Engineer: What is the target?

Analyst: It is a protein with a cytosolic fatty-acid binding domain, from the sea slug family Plakobranchidae. The site combines helices and their connecting loop with nearby loops and strand residues.

Engineer: Here is the target sequence: MEALHGKWKLDKSKNINVEEFLTAQGYPQDLVAQVSASEGTFEATPDNGKTRVVITSSGQPSTSHLVTLDEPFQLSTPEGIVLTCKCTLEGQGRFREHYSNAAQGVEFTTVREVKGKTMKTETTAKGGCMTQVFNKV

The starting antibody Fv is: VH: EVQLVESGGGLVQPGGSLRLSCAASGFTFSDYVMHWVRQAPGKGLEWVGALYLMDFTYYNSNLKSRFTISRDTSKNTVYLQMNSLRAEDTAVYYCAREMGLLAPAGMAYWGQGTLVTVSS VL: DIQMTQSPSSLSASVGDRVTITCRASESVKYRLSWYQQKPGKAPKLLIYNADDLKSGVPSRFSGSGSGTDFTLTISSLQPEDFATYYCKQYYKDHHTFGQGTKVEIK

Computed backbone of the complex, before any changes:
């Protein structure tokens, strides 16, 4: 988790397949354009043996949750969806995150990899994959 | 418990108008994609349209000019306004809610339907 | 709108038979396809979503497969309560389309 510590800002110029991915997940087209244009940050800090993650997105309240490797945890999206999450370490600075809520028909996996001041995410679900890149600030 | 109850069906003459209501209970209404689906007697299911979050609405292209979906969140009610009705609009009209909040995955909750008969 | 074609229009089968129903889209809908069961005089019931995900409470004899343009609903061992009409529905992007339906009758 230490590799994730710090504050990271989304670099939208390096988005790959974000609109196509959201479309494949069933988001309405009017919303897809708004979401793909949003600014966002990811911040990870140590918190009593766990890692606190704070996520911001344009026009929405920040969210905060605690992460422990290999242990399931829950987070709430700004829309109020509760996801069951599990984060596993796959290598130095490389994490696999599984998210699900079967009652809501939601399931996706994010691979997060830190290399220097760059953090790359690849999110996969049925029907697609998208890539986002964050820069340490 | 999630419940959906349609009302407002009945007999109407060709060229007339009718507004259907779908009263919802057991969930926070504004957060779900809501659908109207119809079934003519002895025929298959036909998607009429849907109301998404932020009140984006989308319609079967053949119905878009005559039908409007709206909601009143304070009353937990979705409406289907039908104008310029034709004999082929005779059907049972169902209200349905998606299983999930943000995007369609499957219509898990259905009302019992309300019959609309368009006849001279 | 995307056209959805179901096959067959109807079929007769015996209790215990394996039943297969297909649905073909006029263009790719990815995995955004659901299957519904409808009995006479009743509202439809969701069986399968995202092509192959079983809805909670639906018997495991029901399964879905496929992606893109070709999809299959399978009933591995037909039961008396499975007499119904079955519909596929695509929900890719903003416009949704049902198939014409497949009526399953016991012989």
């Amino acid at each position: 988790m230490e590799a994730l510590h710090g504050k990271w800002k989304l670099d939208k110029s390096k988005n790959i397949n974000v609109e196509e991915f959201l479309t494949a997940q069933g988001y309405p087209q009017d919303l897809v354009a708004q979401v793909s244009a949003s600014e966002g940050t990811f911040e990870a800090t140590p918190d009593n043996g766990k890692t606190r993650v704070v996520i911001t997105s344009s026009g929405q309240p920040s969210t905060s949750h605690l992460v422990t490797l290999d242990e399931p945890f829950q987070l709430s999206t700004p829309e109020g969806i509760v996801l069951t999450c599990k984060c596993t370490l796959e290598g130095q600075g490389r994490f696999r995150e599984h998210y699900s809520n079967a009652a809501q028909g939601v399931e996706f996996t994010t691979v997060r990899e830190v290399k220097g001041k760059t953090m790359k995410t690849e999110t996969t679900a049925k029907g697609g994959c998208m890539t986002q890149v964050f820069n340490k600030v | 418990e999630v419940q959906l109850v349609e009302s407002g069906g009945g007999l109407v003459q060709p060229g007339g108008s009718l507004r259907l209501s779908c009263a919802a209970s057991g969930f926070t209404f504004s957060d779900y994609v809501m659908h109207w689906v119809r079934q003519a007697p002895g025929k298959g299911l036909e998607w009429v349209g849907a109301l998404y979050l932020m009140d984006f609405t989308y319609y079967n292209s053949n119905l878009k000019s005559r039908f409007t979906i709206s909601r009143d969140t304070s009353k937990n009610t979705v409406y289907l306004q039908m104008n310029s009705l034709r004999a082929e609009d005779t059907a049972v009209y169902y209200c349905a809610r998606e299983m999930g909040l943000l995007a369609p995955a499957g219509m898990a909750y259905w009302g019992q339907g309300t019959l609309v008969t368009v006849s001279s | 709108d995307i056209q959805m074609t179901q096959s067959p229009s109807s079929l007769s089968a015996s209790v215990g038979d394996r039943v297969t129903i297909t649905c073909r889209a006029s263009e790719s809908v990815k995995y955004r396809l659901s299957w519904y069961q409808q009995k006479p005089g009743k509202a439809p019931k969701l069986l399968i979503y995202n092509a192959d995900d079983l809805k909670s409470g639906v018997p495991s004899r029901f399964s879905g497969s496929g992606s893109g343009t070709d999809f299959t609903l399978t009933i591995s061992s037909l039961q008396p309560e499975d007499f119904a009409t079955y519909y596929c529905k695509q929900y890719y992007k903003d416009h949704h389309t049902f198939g014409q339906g497949t009526k399953v009758e016991i012989k």

Analyst: Numbering runs sequentially along each chain, and antibody residues carry VH or VL. All structures and effects here are computed, with outcomes taken from interface scores rather than experiments.

Engineer: What happens with VL Arg32Tyr and VL Tyr49Leu?

Analyst: The variant underperforms the start by a wide margin in silico. VL Arg32 in CDR-L1 originally hydrogen-bonds to the target backbone at Ala24 and Gln25, and framework VL Tyr49 does so at Ala102. The variant has no reliable placement, so its contacts cannot tell us which replacement is responsible.

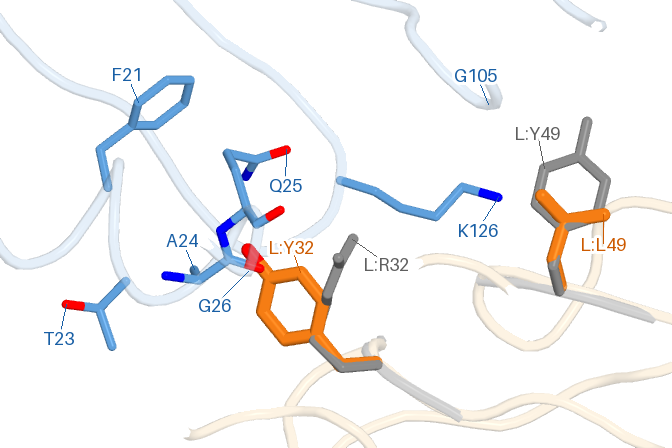
VL Arg32Tyr and Tyr49Leu are overlaid on the earlier pose near target Ala24, Gln25 and Gly105, with old side chains gray, new ones orange and the target blue. The close-ups each come from a single predicted structure, whose polar contacts are dashed; a bond that most other predictions lack is treated as absent in the text.

Engineer: And VH Tyr58Phe with VL Asp52Ser?

Analyst: This is far inferior by the score, with no dependable pose. In the start, VH Tyr58 in CDR-H2 hydrogen-bonds to target Asp30, and VL Asp52 in CDR-L2 forms a salt bridge with target Lys126. Removing the hydroxyl or the charge could each be costly.

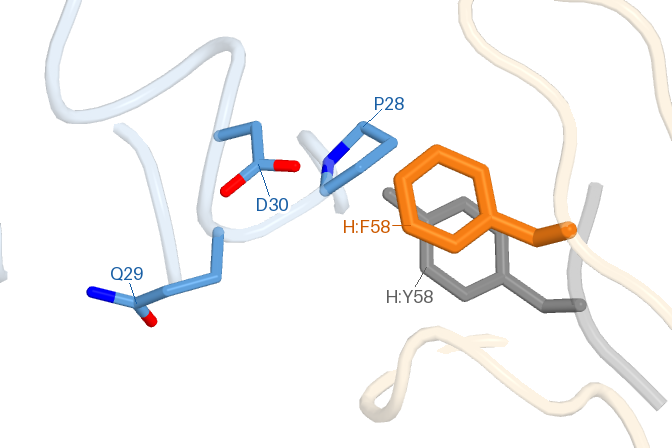
VH Tyr58Phe is shown beside target Pro28, Gln29 and Asp30.

Engineer: Suppose VH Tyr58Phe is paired with VH Tyr52Phe instead?

Analyst: It also falls far below the start in silico, and its position is uncertain. Both tyrosines originally rest against target Pro28. Phenylalanine keeps the rings, which suggests a hydroxyl matters, perhaps the one reaching target Asp30, though neither replacement is tested alone.

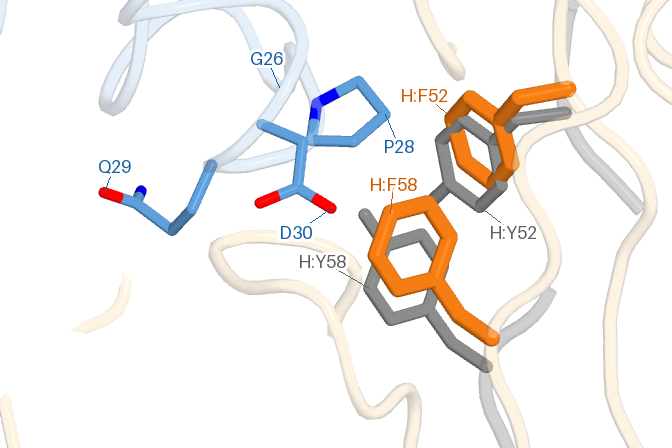
VH Tyr52Phe and Tyr58Phe appear near target Pro28 and Asp30.

Engineer: What about VL Tyr31Phe and VL Arg32Leu?

Analyst: The pair greatly outperforms the start in silico and becomes the best design so far. VL Phe31 keeps the tyrosine's packing on target Lys126 and Gly127. VL Leu32 gives up arginine's backbone hydrogen bonds and lies against target Ala24 and Gly26, while CDR-H2 gains contacts with target Asp30, Leu31 and Gln34. Nonpolar packing may suit these small residues better than a charged group that must shed water.

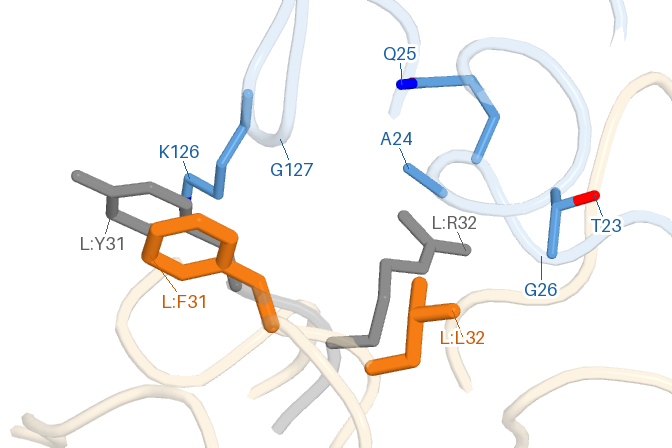
VL Tyr31Phe and Arg32Leu are drawn with target Ala24, Gly26, Lys126 and Gly127.

Engineer: From there, how do VH Asp31Leu and VH Met99Trp fare?

Analyst: They score about level with the best design so far and are not kept. VH Leu31 reaches target Glu79 and Ile81, where aspartate had no steady contact. In CDR-H3, VH Trp99 covers target Ala103 to Gly105, which methionine only grazed. Losses elsewhere, including VH Leu102's backbone hydrogen bond to target Tyr27, may offset this.

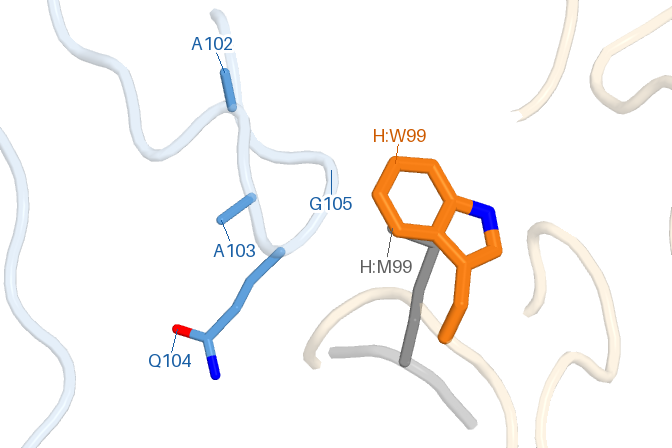
VH Met99Trp is shown against target Ala102 through Gly105.

Engineer: What do VH Met54Tyr and VH Ala105Arg do?

Analyst: This variant is superior by the score, and both replacements carry forward. VH Met54 touched only target Gln34, whereas tyrosine also packs on Leu31 and hydrogen-bonds to Gln60. VH Ala105 had no lasting contact, but arginine is long enough to hydrogen-bond to the target backbone at Gln25 and Gly105. Either could explain the gain.

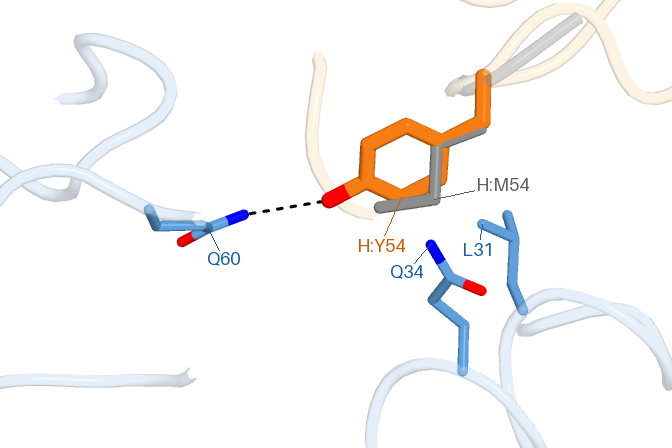
VH Met54Tyr sits among target Leu31, Gln34 and Gln60.

Engineer: How about VH Asp31Ser with VH Leu101Val?

Analyst: It outperforms in silico, becoming the best design so far. VH Ser31 in CDR-H1 hydrogen-bonds to the backbone of target Glu79, which aspartate did not engage. VH Val101 retains leucine's packing on target Glu79 and Ile81 but loses a backbone hydrogen bond to Gln104. Removing a negative charge near glutamate plausibly helps, although the variant containing VH Asp31Leu did that without gaining.

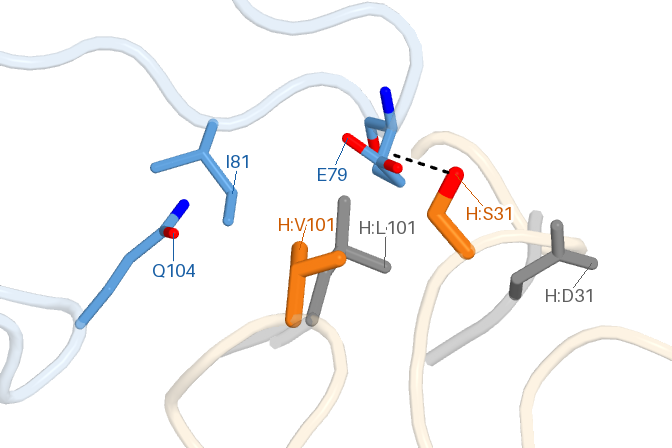
VH Asp31Ser and Leu101Val are shown with target Glu79, Ile81 and Gln104.

Engineer: What follows from VL Asp52Tyr and VL Tyr91Ala?

Analyst: The result is inferior by the score, so both are dropped. VL Tyr52 merely packs on target Lys126 where aspartate made a salt bridge, and VL Asn50 loses its backbone hydrogen bond to that lysine. VL position 91 only brushes target Gly26 either way. The lost charge pair is the likelier cause, though alanine might also weaken support for CDR-L3.

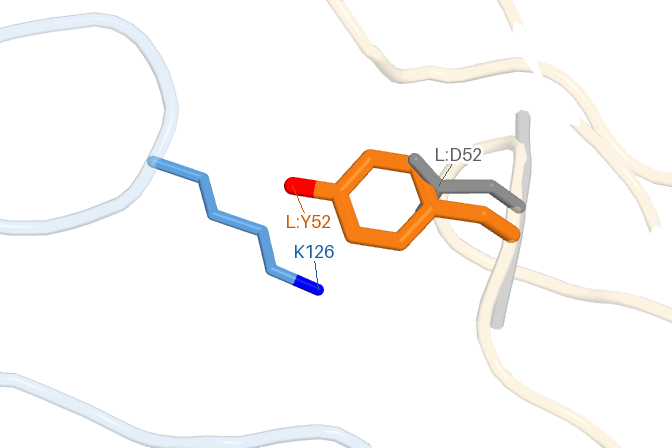
VL Asp52Tyr is drawn next to target Lys126.

Engineer: And VH Val101Ile with VH Leu102Asp?

Analyst: The score is essentially unchanged, and the best design so far stands. VH Ile101 keeps target Ile81 but trades Glu79 for Gln104. VH Asp102 loses leucine's contact with target Glu79, stays against Tyr27 and Ile81, and hydrogen-bonds to Tyr27. That bond may compensate for putting a charge beside nonpolar surface.

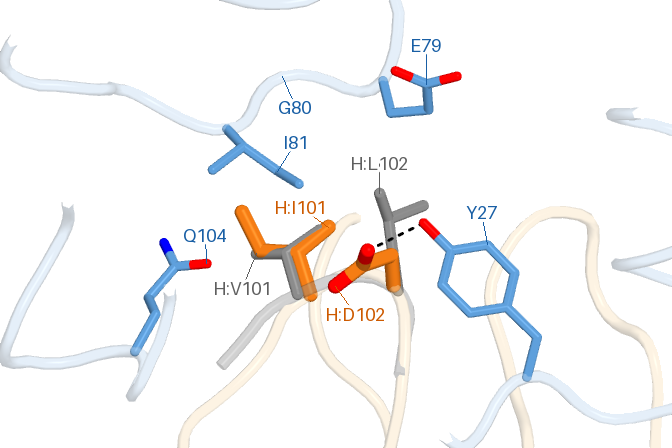
VH Val101Ile and Leu102Asp appear with target Tyr27, Glu79, Ile81 and Gln104.

Engineer: What about VH Phe56Arg and VL Asp94Asn?

Analyst: They underperform the best design so far in silico. VH Arg56 gains a salt bridge to target Asp30 and a hydrogen bond to Gln34, but loses phenylalanine's packing on Leu31. VH Tyr54 also comes away from target Leu31 and Gln34. VL Asn94 preserves aspartate's hydrogen bond to the target Gln29 backbone. Aromatic cover on this helix seems worth more than an added charge pair.

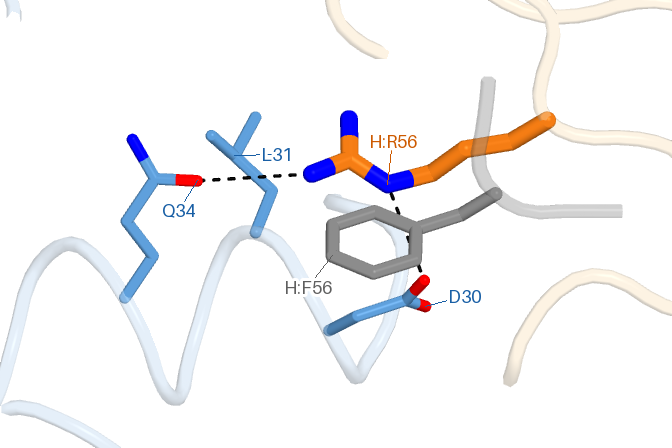
VH Phe56Arg is shown near target Asp30, Leu31 and Gln34.

Engineer: How do VH Tyr58Gln and VH Ala103Val compare?

Analyst: By the score, this variant is inferior. VH Tyr58 packs on target Pro28 and Asp30, and hydrogen-bonds to the latter's side chain and backbone. Glutamine scarcely reaches it. VH Val103 meets target Gly26 and Tyr27 just as alanine does, so losing the tyrosine is the more probable cause.

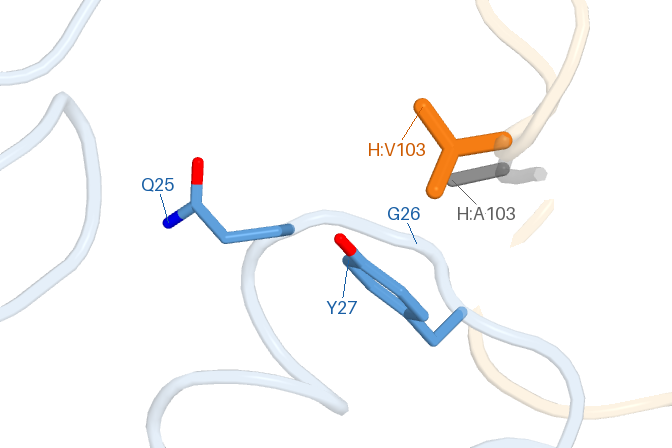
VH Ala103Val is drawn against target Gln25, Gly26 and Tyr27.

Engineer: What happens with VL Phe31Tyr and VL Lys93Arg?

Analyst: They roughly tie with the best design so far, which is retained. The restored hydroxyl hydrogen-bonds to target Gln25 and the backbone of Ala24 and Lys126, while the ring packs as before. VL Arg93 only skims target Thr23, where lysine packed. The effects may cancel, or the new bonds may simply replace bonds to water.

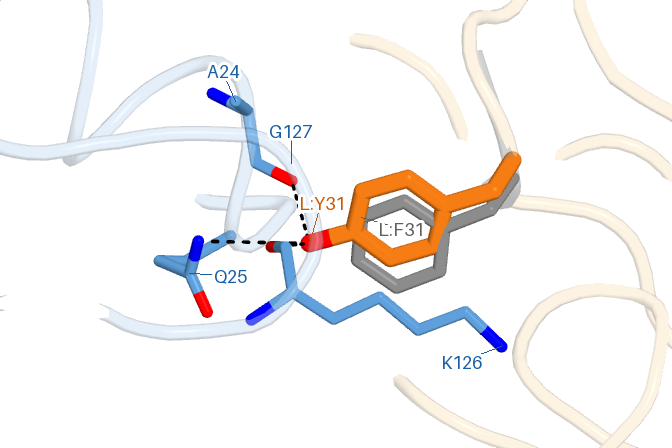
VL Phe31Tyr is shown with target Ala24, Gln25, Lys126 and Gly127.

Engineer: And VH Tyr54Trp with VL Leu32Thr?

Analyst: These make no appreciable difference in silico and are set aside. VH Trp54 still covers target Leu31 and Gln34 but lacks the hydrogen bond to Gln60. VL Thr32 makes only glancing contact where leucine packed on target Gly26. Gains elsewhere, such as VH Val101's backbone hydrogen bond to target Gln104, may balance these losses.

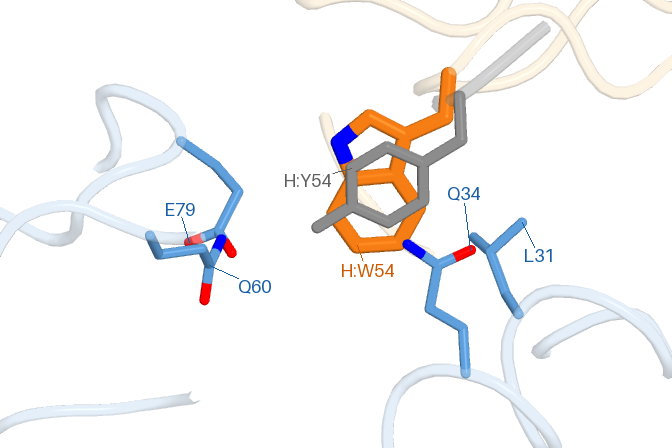
VH Tyr54Trp appears beside target Leu31, Gln34 and Gln60.

Engineer: What do VH Tyr52Glu and VL Tyr92Ala do?

Analyst: The pair underperforms severely in silico. VH Glu52 still touches target Pro28 and adds Leu31, but VH Tyr58 loses its hold on target Asp30. VL Ala92 loses tyrosine's packing on target Thr23. A carboxylate probably fits poorly against nonpolar residues near an aspartate, but either replacement could contribute.

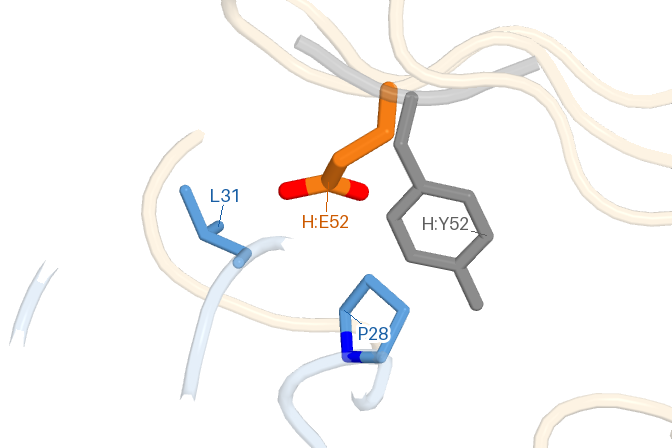
VH Tyr52Glu is shown with target Pro28 and Leu31.

Engineer: How about VL Phe31Trp and VL Leu32Gly?

Analyst: This is inferior by the score to the best design so far. VL Trp31 packs on target Lys126 and Gly127 like phenylalanine, but VL Gly32 has no side chain to take leucine's place against target Gly26. VH Ser31's hydrogen bond to target Glu79 also disappears. A gap or a looser CDR-L1 could be responsible.

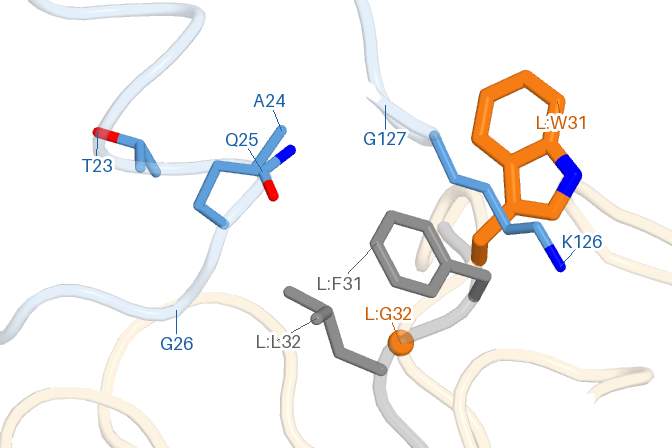
VL Phe31Trp and Leu32Gly are drawn near target Ala24, Gly26, Lys126 and Gly127.

Engineer: Which design is best overall?

Analyst: The one combining VH Asp31Ser, Met54Tyr, Leu101Val and Ala105Arg with VL Tyr31Phe and Arg32Leu. It is far superior to the start by the score, with a confidently predicted interface.

Its sequence is: VH: EVQLVESGGGLVQPGGSLRLSCAASGFTFSSYVMHWVRQAPGKGLEWVGALYLYDFTYYNSNLKSRFTISRDTSKNTVYLQMNSLRAEDTAVYYCAREMGVLAPRGMAYWGQGTLVTVSS VL: DIQMTQSPSSLSASVGDRVTITCRASESVKFLLSWYQQKPGKAPKLLIYNADDLKSGVPSRFSGSGSGTDFTLTISSLQPEDFATYYCKQYYKDHHTFGQGTKVEIK

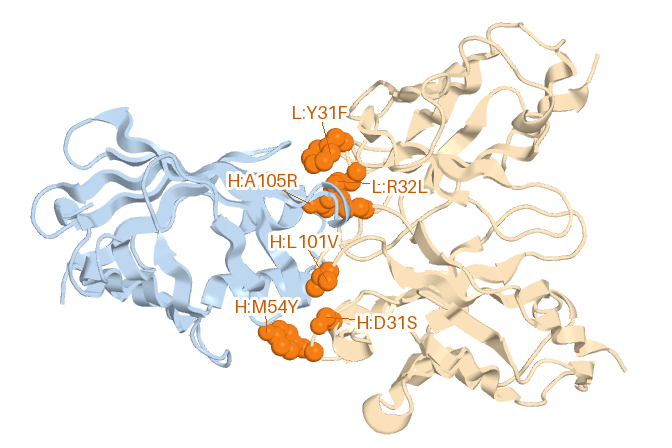
The whole final complex shows the target in pale blue, the binder in pale orange and the changed side chains as orange spheres.

Engineer: So what does this target want from a binder?

Analyst: The predictions favor aromatic cover over target Pro28, Asp30, Leu31 and Gln34, from VH positions 52, 54, 56 and 58, with VH Tyr58 hydrogen-bonding to target Asp30. They also favor an acid at VL 52 for target Lys126, a ring at VL 31, and leucine, or possibly threonine, at VL 32.

In the best model, aliphatic VH 101 and 102 cover target Ile81, while VH Ser31 and Arg105 reach the target backbone. Since replacements come in pairs, individual credit remains an inference.

The predictions argue against replacing VH Tyr52 or Tyr58, putting arginine at VH 56, removing the charge at VL 52, or stripping VL 32 or 92 of their bulk. Extra hydrogen bonds or larger side chains do not by themselves ensure stronger predicted binding.